Side-chain changes in a minibinder against transcription factor E

The target is the HTH TFE/IIEalpha-type domain of transcription factor E from Saccharolobus solfataricus.

Target sequence: AEDLFINLAKSLLGDDVIDVLRILLDKGTEMTDEEIANQLNIKVNDVRKKLNLLEEQGFVSYRKTRDKDSGWFIYYWKPNIDQIN

Starting binder sequence: NDDEESREEVKIFVRIVARMIKKGKVSLRTLLNVLREFKRELSKSSFAQFIKLLKKEVPKNKAVMKVIRKVEAERSQ

Backbone model:
Amino acid sequence: AEDLFINLAKSLLGDDVIDVLRILLDKGTEMTDEEIANQLNIKVNDVRKKLNLLEEQGFVSYRKTRDKDSGWFIYYWKPNIDQIN
Amino acid sequence: NDDEESREEVKIFVRIVARMIKKGKVSLRTLLNVLREFKRELSKSSFAQFIKLLKKEVPKNKAVMKVIRKVEAERSQ
């Protein structure tokens, strides 16, 4: 299922978004854009662009939580297909 | 359980593929290749459910429906 999900993303959106999608699938828990950028060693803005493309087509979703200390929203991303076993 | 997870995965695949068809952003060749991969990789029942749901989402597009029916009729490998 994950291989097919990845291949569908490649077919529809191209190879450029796959590093982000794969890291979310491998993680098994939600990640912020900064966590993804750190793990991939790429710029946060590049991660945000890839996440937005993936979200627009239904591959990933987010939830947002207000950080009480800073007042800013924190976005947590997950793939729409759950890890199986 | 596994059956429930499989049904939910099929619905996600349907939503993604239907959305791309409706936007006009997928070529018929790409669609054909995606559907052939799905037929190869999904169980027979999951592929049947995927096709059933996809047809409900895009019934007015004759060219797309022709591609869907072509893959549906192809023999499994």

All structures and effects described here come from computation, not from experiment.

The starting binder is our first template. Design 1 puts proline in place of Ile16 and methionine in place of Leu42, and predicted binding is far weaker. In helix 1, Ile16 lies against target Phe5, Leu8, Gly58 and Phe59; proline keeps only Leu8 and Phe59. Loop residue 42 still meets target Leu4, so proline is the likelier cause.

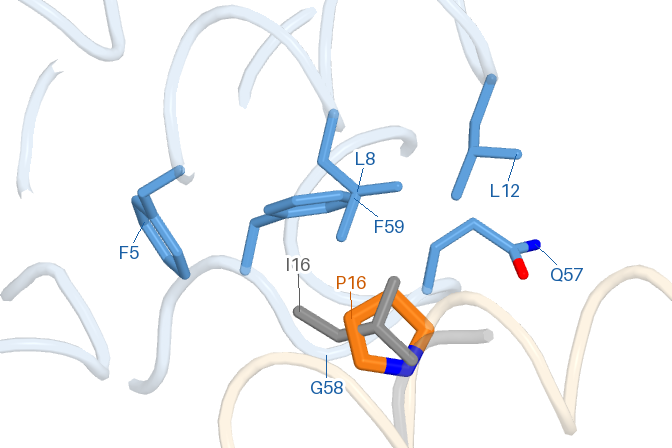
Proline (new, orange) in place of Ile16 (old, gray), with target Phe5, Leu8, Gly58 and Phe59 (blue). Each close-up shows one of several predicted models, with close polar atoms joined by dashes; only those that persist from model to model count as bonds in the text.

Design 2 has glutamine in place of Arg15, tyrosine in place of Val17, lysine in place of Arg19 and leucine in place of Val34. The modelled interaction probably gets weaker. Residues 17 and 34 still touch target Leu8, but hydrogen bonds disappear between residue 19 and the target's Glu56 backbone, and between binder Glu37 and target Asn7.

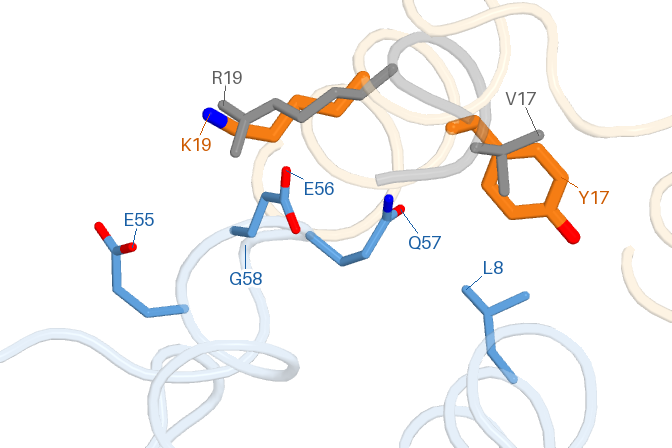
Lysine in place of Arg19 and tyrosine in place of Val17, with target Leu8, Glu56 and Gln57.

Design 3, with alanine in place of Ile12, is predicted to bind far more weakly. This helix 1 isoleucine rests on target Asn80, which alanine hardly reaches. In this template, the short side chain may leave a gap.

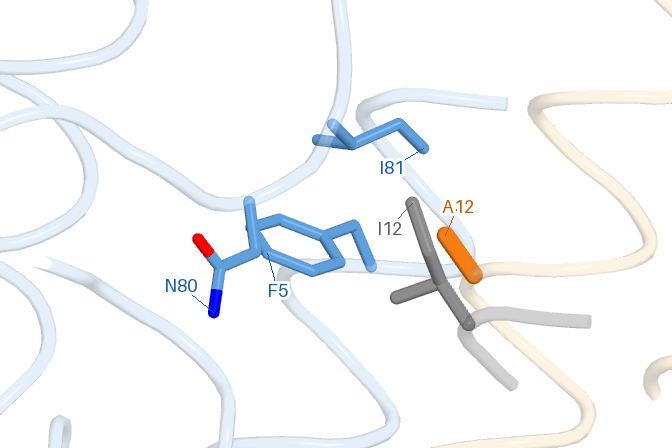
Alanine in place of Ile12, with target Phe5, Asn80 and Ile81.

Design 4 combines arginine in place of Glu8, alanine in place of Ile12, proline in place of Ile16 and alanine in place of Met20. Predicted binding is stronger, and this becomes the template. Residue 12 moves from target Asn80 to Ile81, Pro16 meets target Leu8 and Phe59, Ala20 keeps target Leu12, and Arg8 grazes target Ile84. Binder Arg15 and Val26 now reach target Gly58 and Leu12, respectively.

Two of these edits appear in the disfavored designs above. Perhaps shortening several side chains together lets helix 1 settle differently, whereas shortening one leaves a hole. No single edit can take the credit.

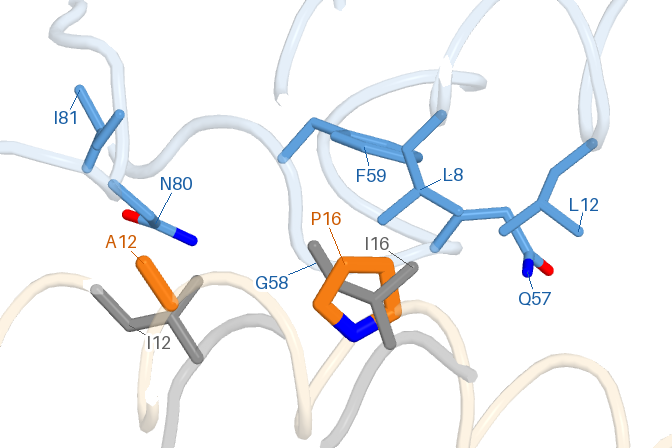
Proline in place of Ile16 and alanine in place of Ile12, with target Leu8, Phe59 and Ile81.

Design 5 puts isoleucine in place of Val34, in helix 2, and predicted binding is about the same. The extra methyl group extends contact from target Leu8 to Ser11 and Leu12. However, binder Lys23 loses its salt bridge to target Glu56, possibly offsetting the gain.

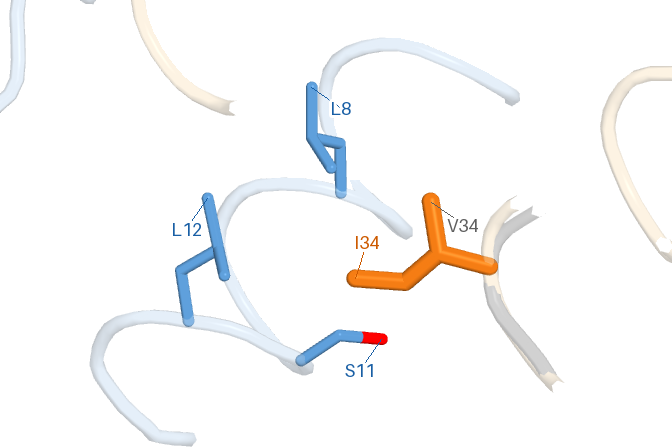
Isoleucine in place of Val34, with target Leu8, Ser11 and Leu12.

Design 6 has asparagine in place of Arg15 and arginine in place of Lys23. The calculation shows no real preference. Asn15 gives up target Gly58, while Arg23 keeps the hydrogen bond to the target's Glu56 backbone without the salt bridge. Neither lost contact seems essential.

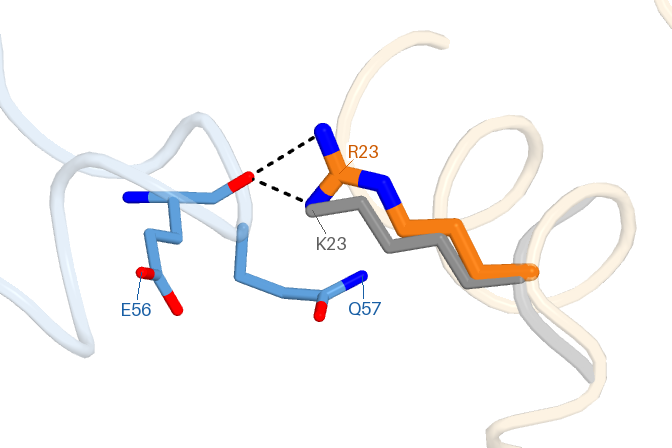
Arginine in place of Lys23, with target Glu56 and Gln57.

Design 7 carries serine in place of Arg8, isoleucine in place of Arg19, leucine in place of Glu37 and leucine in place of Gln49. The modelled interaction holds steady. Ser8 gains a hydrogen bond to target Asp82, while the nonpolar residues at 19 and 37 lose their hydrogen bonds but still touch target Gln57 and Leu4, respectively. Residue 49 makes no lasting target contact.

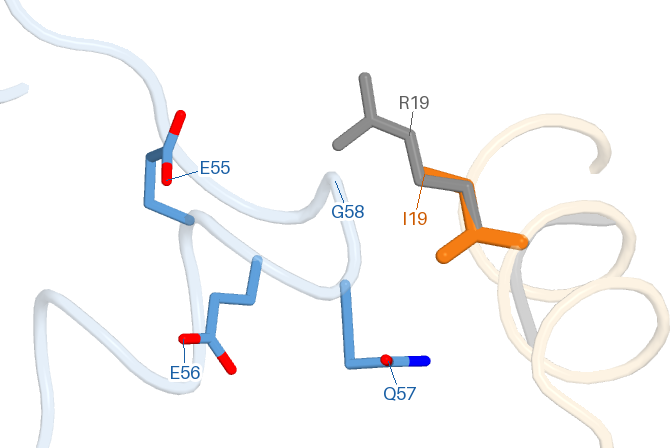
Isoleucine in place of Arg19, with target Glu55, Glu56 and Gln57.

In design 8, methionine in place of Phe38 leaves predicted binding essentially unchanged. The helix 2 ring spans target Leu4 and Leu8, while methionine touches only Leu4, which apparently suffices.

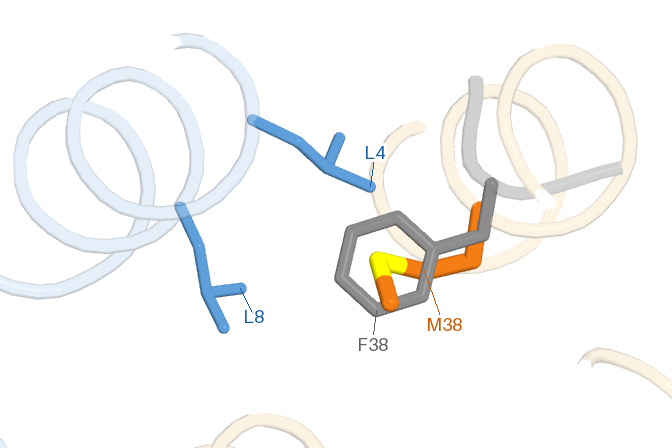
Methionine in place of Phe38, with target Leu4 and Leu8.

Design 9, still built on design 4, has isoleucine in place of both Arg19 and Val34. It is predicted to bind more tightly and becomes the template. Ile19 gives up hydrogen bonds to the target backbone at Glu55 and Glu56 but stays against Gln57, and Ile34 covers target Leu8, Ser11 and Leu12. Both edits appear separately in neutral designs, so the benefit may depend on pairing them, though the contacts do not show why.

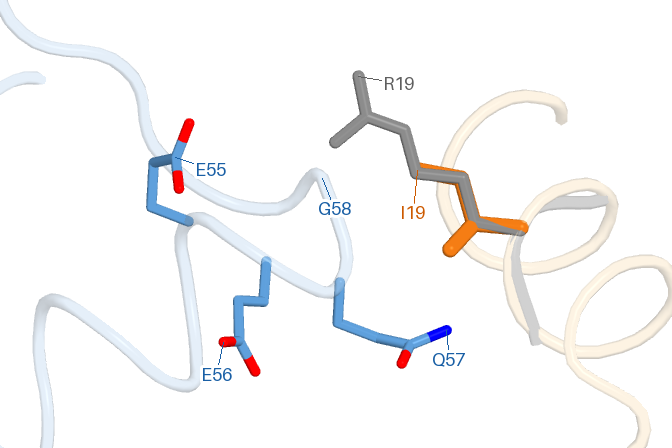
Isoleucine in place of Arg19, with target Glu55, Glu56, Gln57 and Gly58.

Design 10 puts serine in place of Glu5 and tyrosine in place of Arg15, with little effect on predicted binding. Loop residue 5 trades a hydrogen bond to target Asn85 for a glancing contact with Asp82, and residue 15 leaves target Gly58. Both original contacts look dispensable.

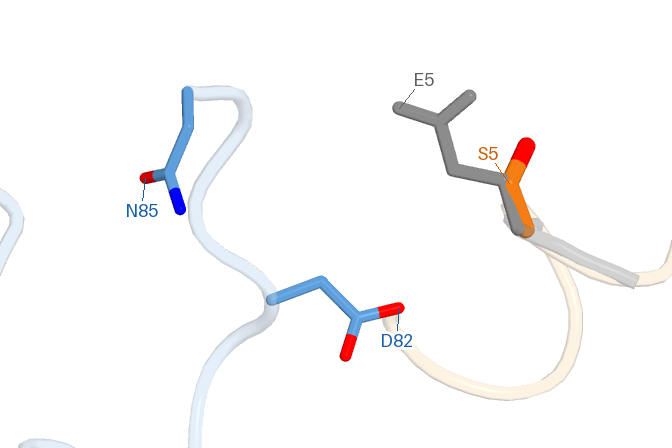
Serine in place of Glu5, with target Asp82 and Asn85.

Design 11 has arginine in place of Lys23 and leucine in place of Gln49. It is predicted to bind about as tightly as the template. Arg23 only brushes target Glu56 and Gln57, losing lysine's hydrogen bond to the Glu56 backbone, and residue 49 remains outside the interface.

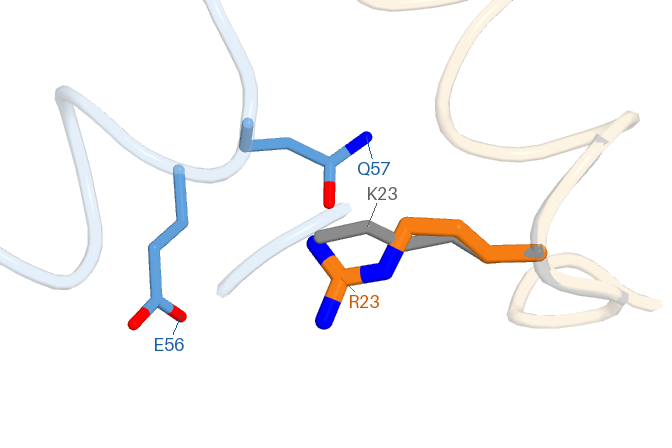
Arginine in place of Lys23, with target Glu56 and Gln57.

Design 12, with isoleucine in place of Phe13, is neither favored nor disfavored by the calculation. The helix 1 ring touches target Ala1, Leu4, Phe5 and Ile81, whereas isoleucine touches Phe5 and Leu8. This hydrophobic patch seems to accept either shape.

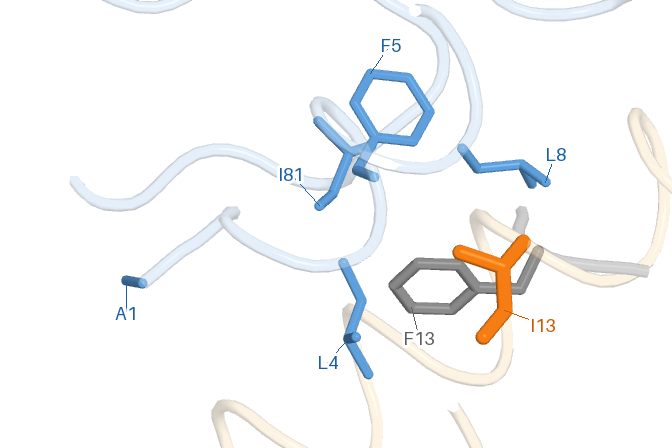
Isoleucine in place of Phe13, with target Leu4, Phe5, Leu8 and Ile81.

Design 13 puts glutamine in place of Arg15 and tyrosine in place of Leu42, which is predicted to impair binding slightly. The two positions keep their respective target partners, Gly58 and Leu4. Binder Arg8 loses a salt bridge to target Asp82, but the contacts offer no clear cause.

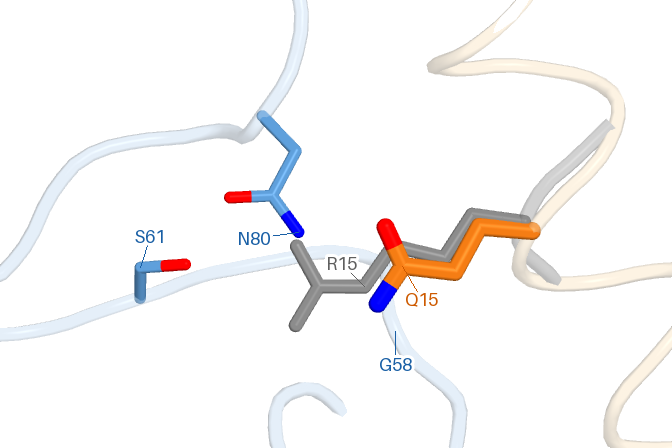
Glutamine in place of Arg15, with target Gly58, Ser61 and Asn80.

In design 14, leucine in place of Glu5 is predicted to improve binding slightly, and the edit joins the template. Leucine loses the hydrogen bond to target Asn85 and only grazes target Ala1, whose backbone now forms a hydrogen bond with binder Asp3. The Arg8 salt bridge is lost here too. The gain may come indirectly, from a repositioned binder N-terminus.

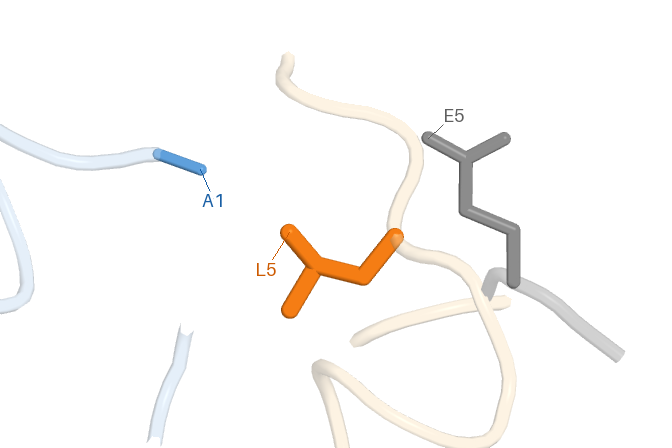
Leucine in place of Glu5, with target Ala1 and the old binder laid onto the new pose.

Design 15 puts isoleucine in place of Ala12, and the modelled interaction gets far weaker. Isoleucine keeps target Ile81 and adds Phe5, yet binder Asp3, Phe13 and Arg15 lose their contacts with target Ala1, Ile81 and Gly58, respectively. The preference of design 3 is reversed: in this template, bulk at 12 may wedge helix 1 out of position.

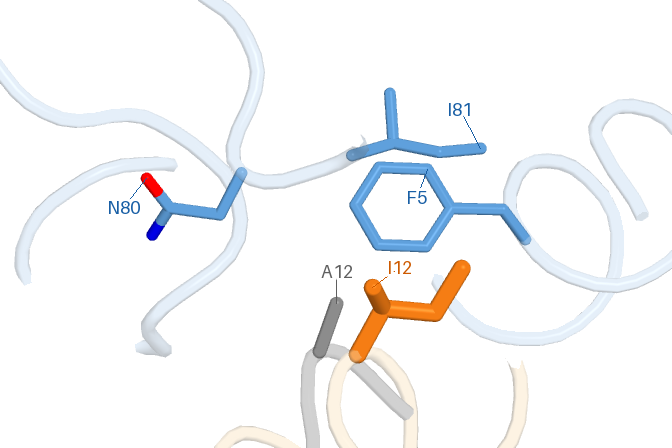
Isoleucine in place of Ala12, with target Phe5, Asn80 and Ile81.

Design 16 carries leucine in place of Glu9, methionine in place of Ala12, valine in place of Pro16 and methionine in place of Val17. It is strongly disfavored by the calculation. Leu9 rests on target Ala1 and Ile81, and Val16 adds target Gly58, but Met17 only skims target Leu8 and Leu12. Met12 shifts to target Phe5 and Asn80, and the contacts lost in design 15 vanish again. Crowding is plausible, though no edit is isolated.

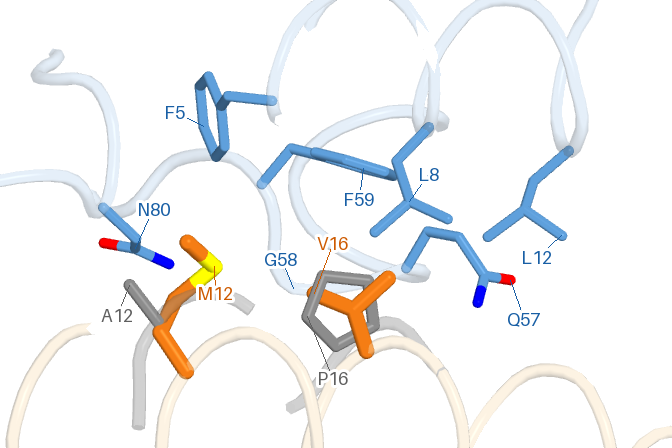
Valine in place of Pro16 and methionine in place of Ala12, with target Phe5, Leu8, Gly58 and Asn80.

Design 17 has tyrosine in place of Asp3, histidine in place of Glu37, tryptophan in place of Glu41 and phenylalanine in place of Leu42. Predicted binding hardly moves. The new rings all touch target Leu4, but binder Phe38 loses it, and the hydrogen bonds to target Ala1 and Asn7 disappear. The rings may simply compete for one small surface.

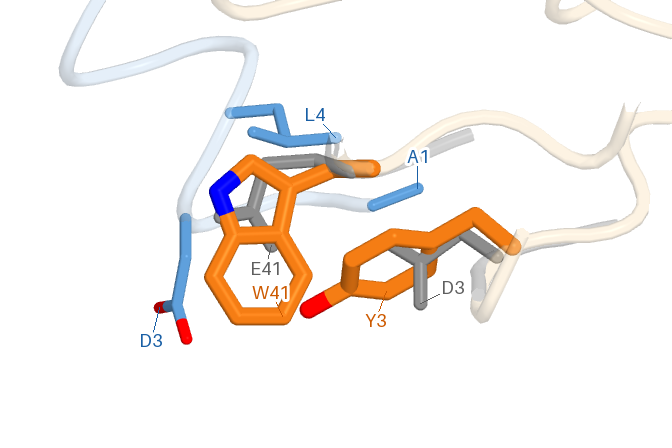
Tyrosine in place of binder Asp3 and tryptophan in place of Glu41, with target Ala1 and Leu4.

Design 18, with tryptophan in place of Ala12, is predicted to bind more weakly. The ring reaches target Asp82 as well as Ile81, but binder Asp3, Phe13 and Arg15 lose the same contacts as in design 15, again suggesting too little room.

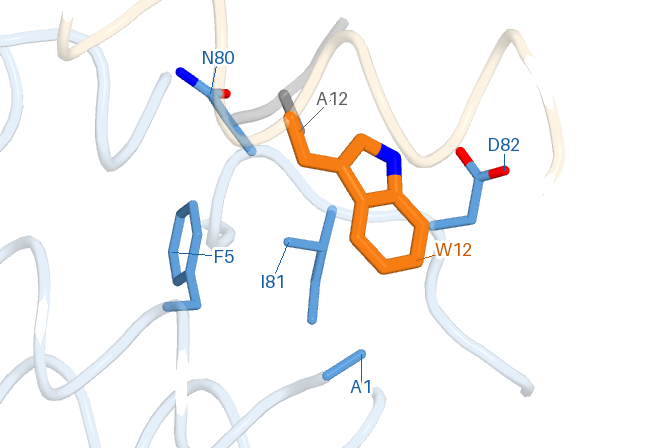
Tryptophan in place of Ala12, with target Ile81 and Asp82.

Design 19 puts leucine in place of each of Asp3, Glu37 and Phe38, and methionine in place of Leu42. The modelled interaction is about as strong as before. All the new side chains meet target Leu4, while residue 38 leaves target Leu8, and binder Ala20 and Val26 leave target Leu12. More hydrophobic surface here seems to bring no net gain.

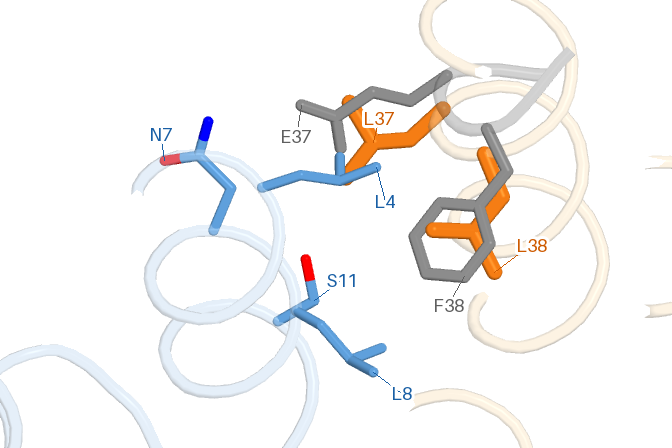
Leucine in place of Glu37 and Phe38, with target Leu4, Asn7 and Leu8.

The best of the series is design 14, which has a confidently modelled interface and is predicted to bind far more tightly than the start. It carries forward Leu5, Arg8, Ala12, Pro16, Ile19, Ala20 and Ile34.

Final binder sequence: NDDELSRREVKAFVRPVAIAIKKGKVSLRTLLNILREFKRELSKSSFAQFIKLLKKEVPKNKAVMKVIRKVEAERSQ

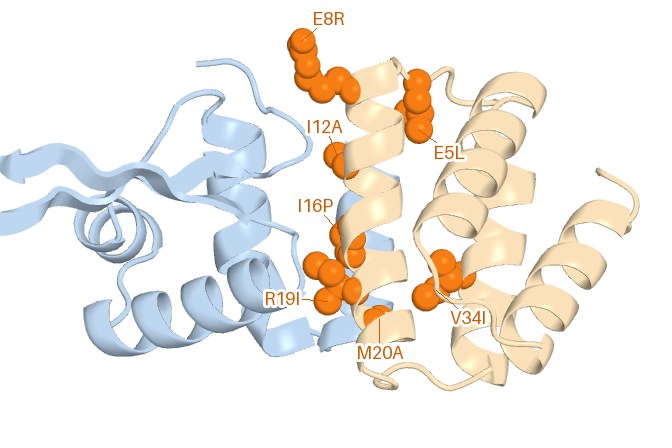
The final complex, with the target pale blue, the binder pale orange and side chains that differ from the start as orange spheres.

The predictions favor a compact, nonpolar face on binder helix 1 against target Phe5, Leu8, Leu12, Phe59 and Ile81. Binder Ala12, Pro16 and Ala20 are favored as a set, introduced alongside Arg8, while position 13 accepts phenylalanine or isoleucine. Isoleucines at 19 and 34 are favored together, the first against target Gln57 and the second across target Leu8, Ser11 and Leu12. Leucine at binder position 5 adds a little.

Binder positions 37, 38, 41 and 42 surround target Leu4 and tolerate varied side chains, with no predicted reward for extra aromatic or hydrophobic bulk. Individual salt bridges seem to matter little. The calculations argue most strongly against shrinking the helix 1 face piecemeal and, once that face is compact, against putting a large side chain at position 12.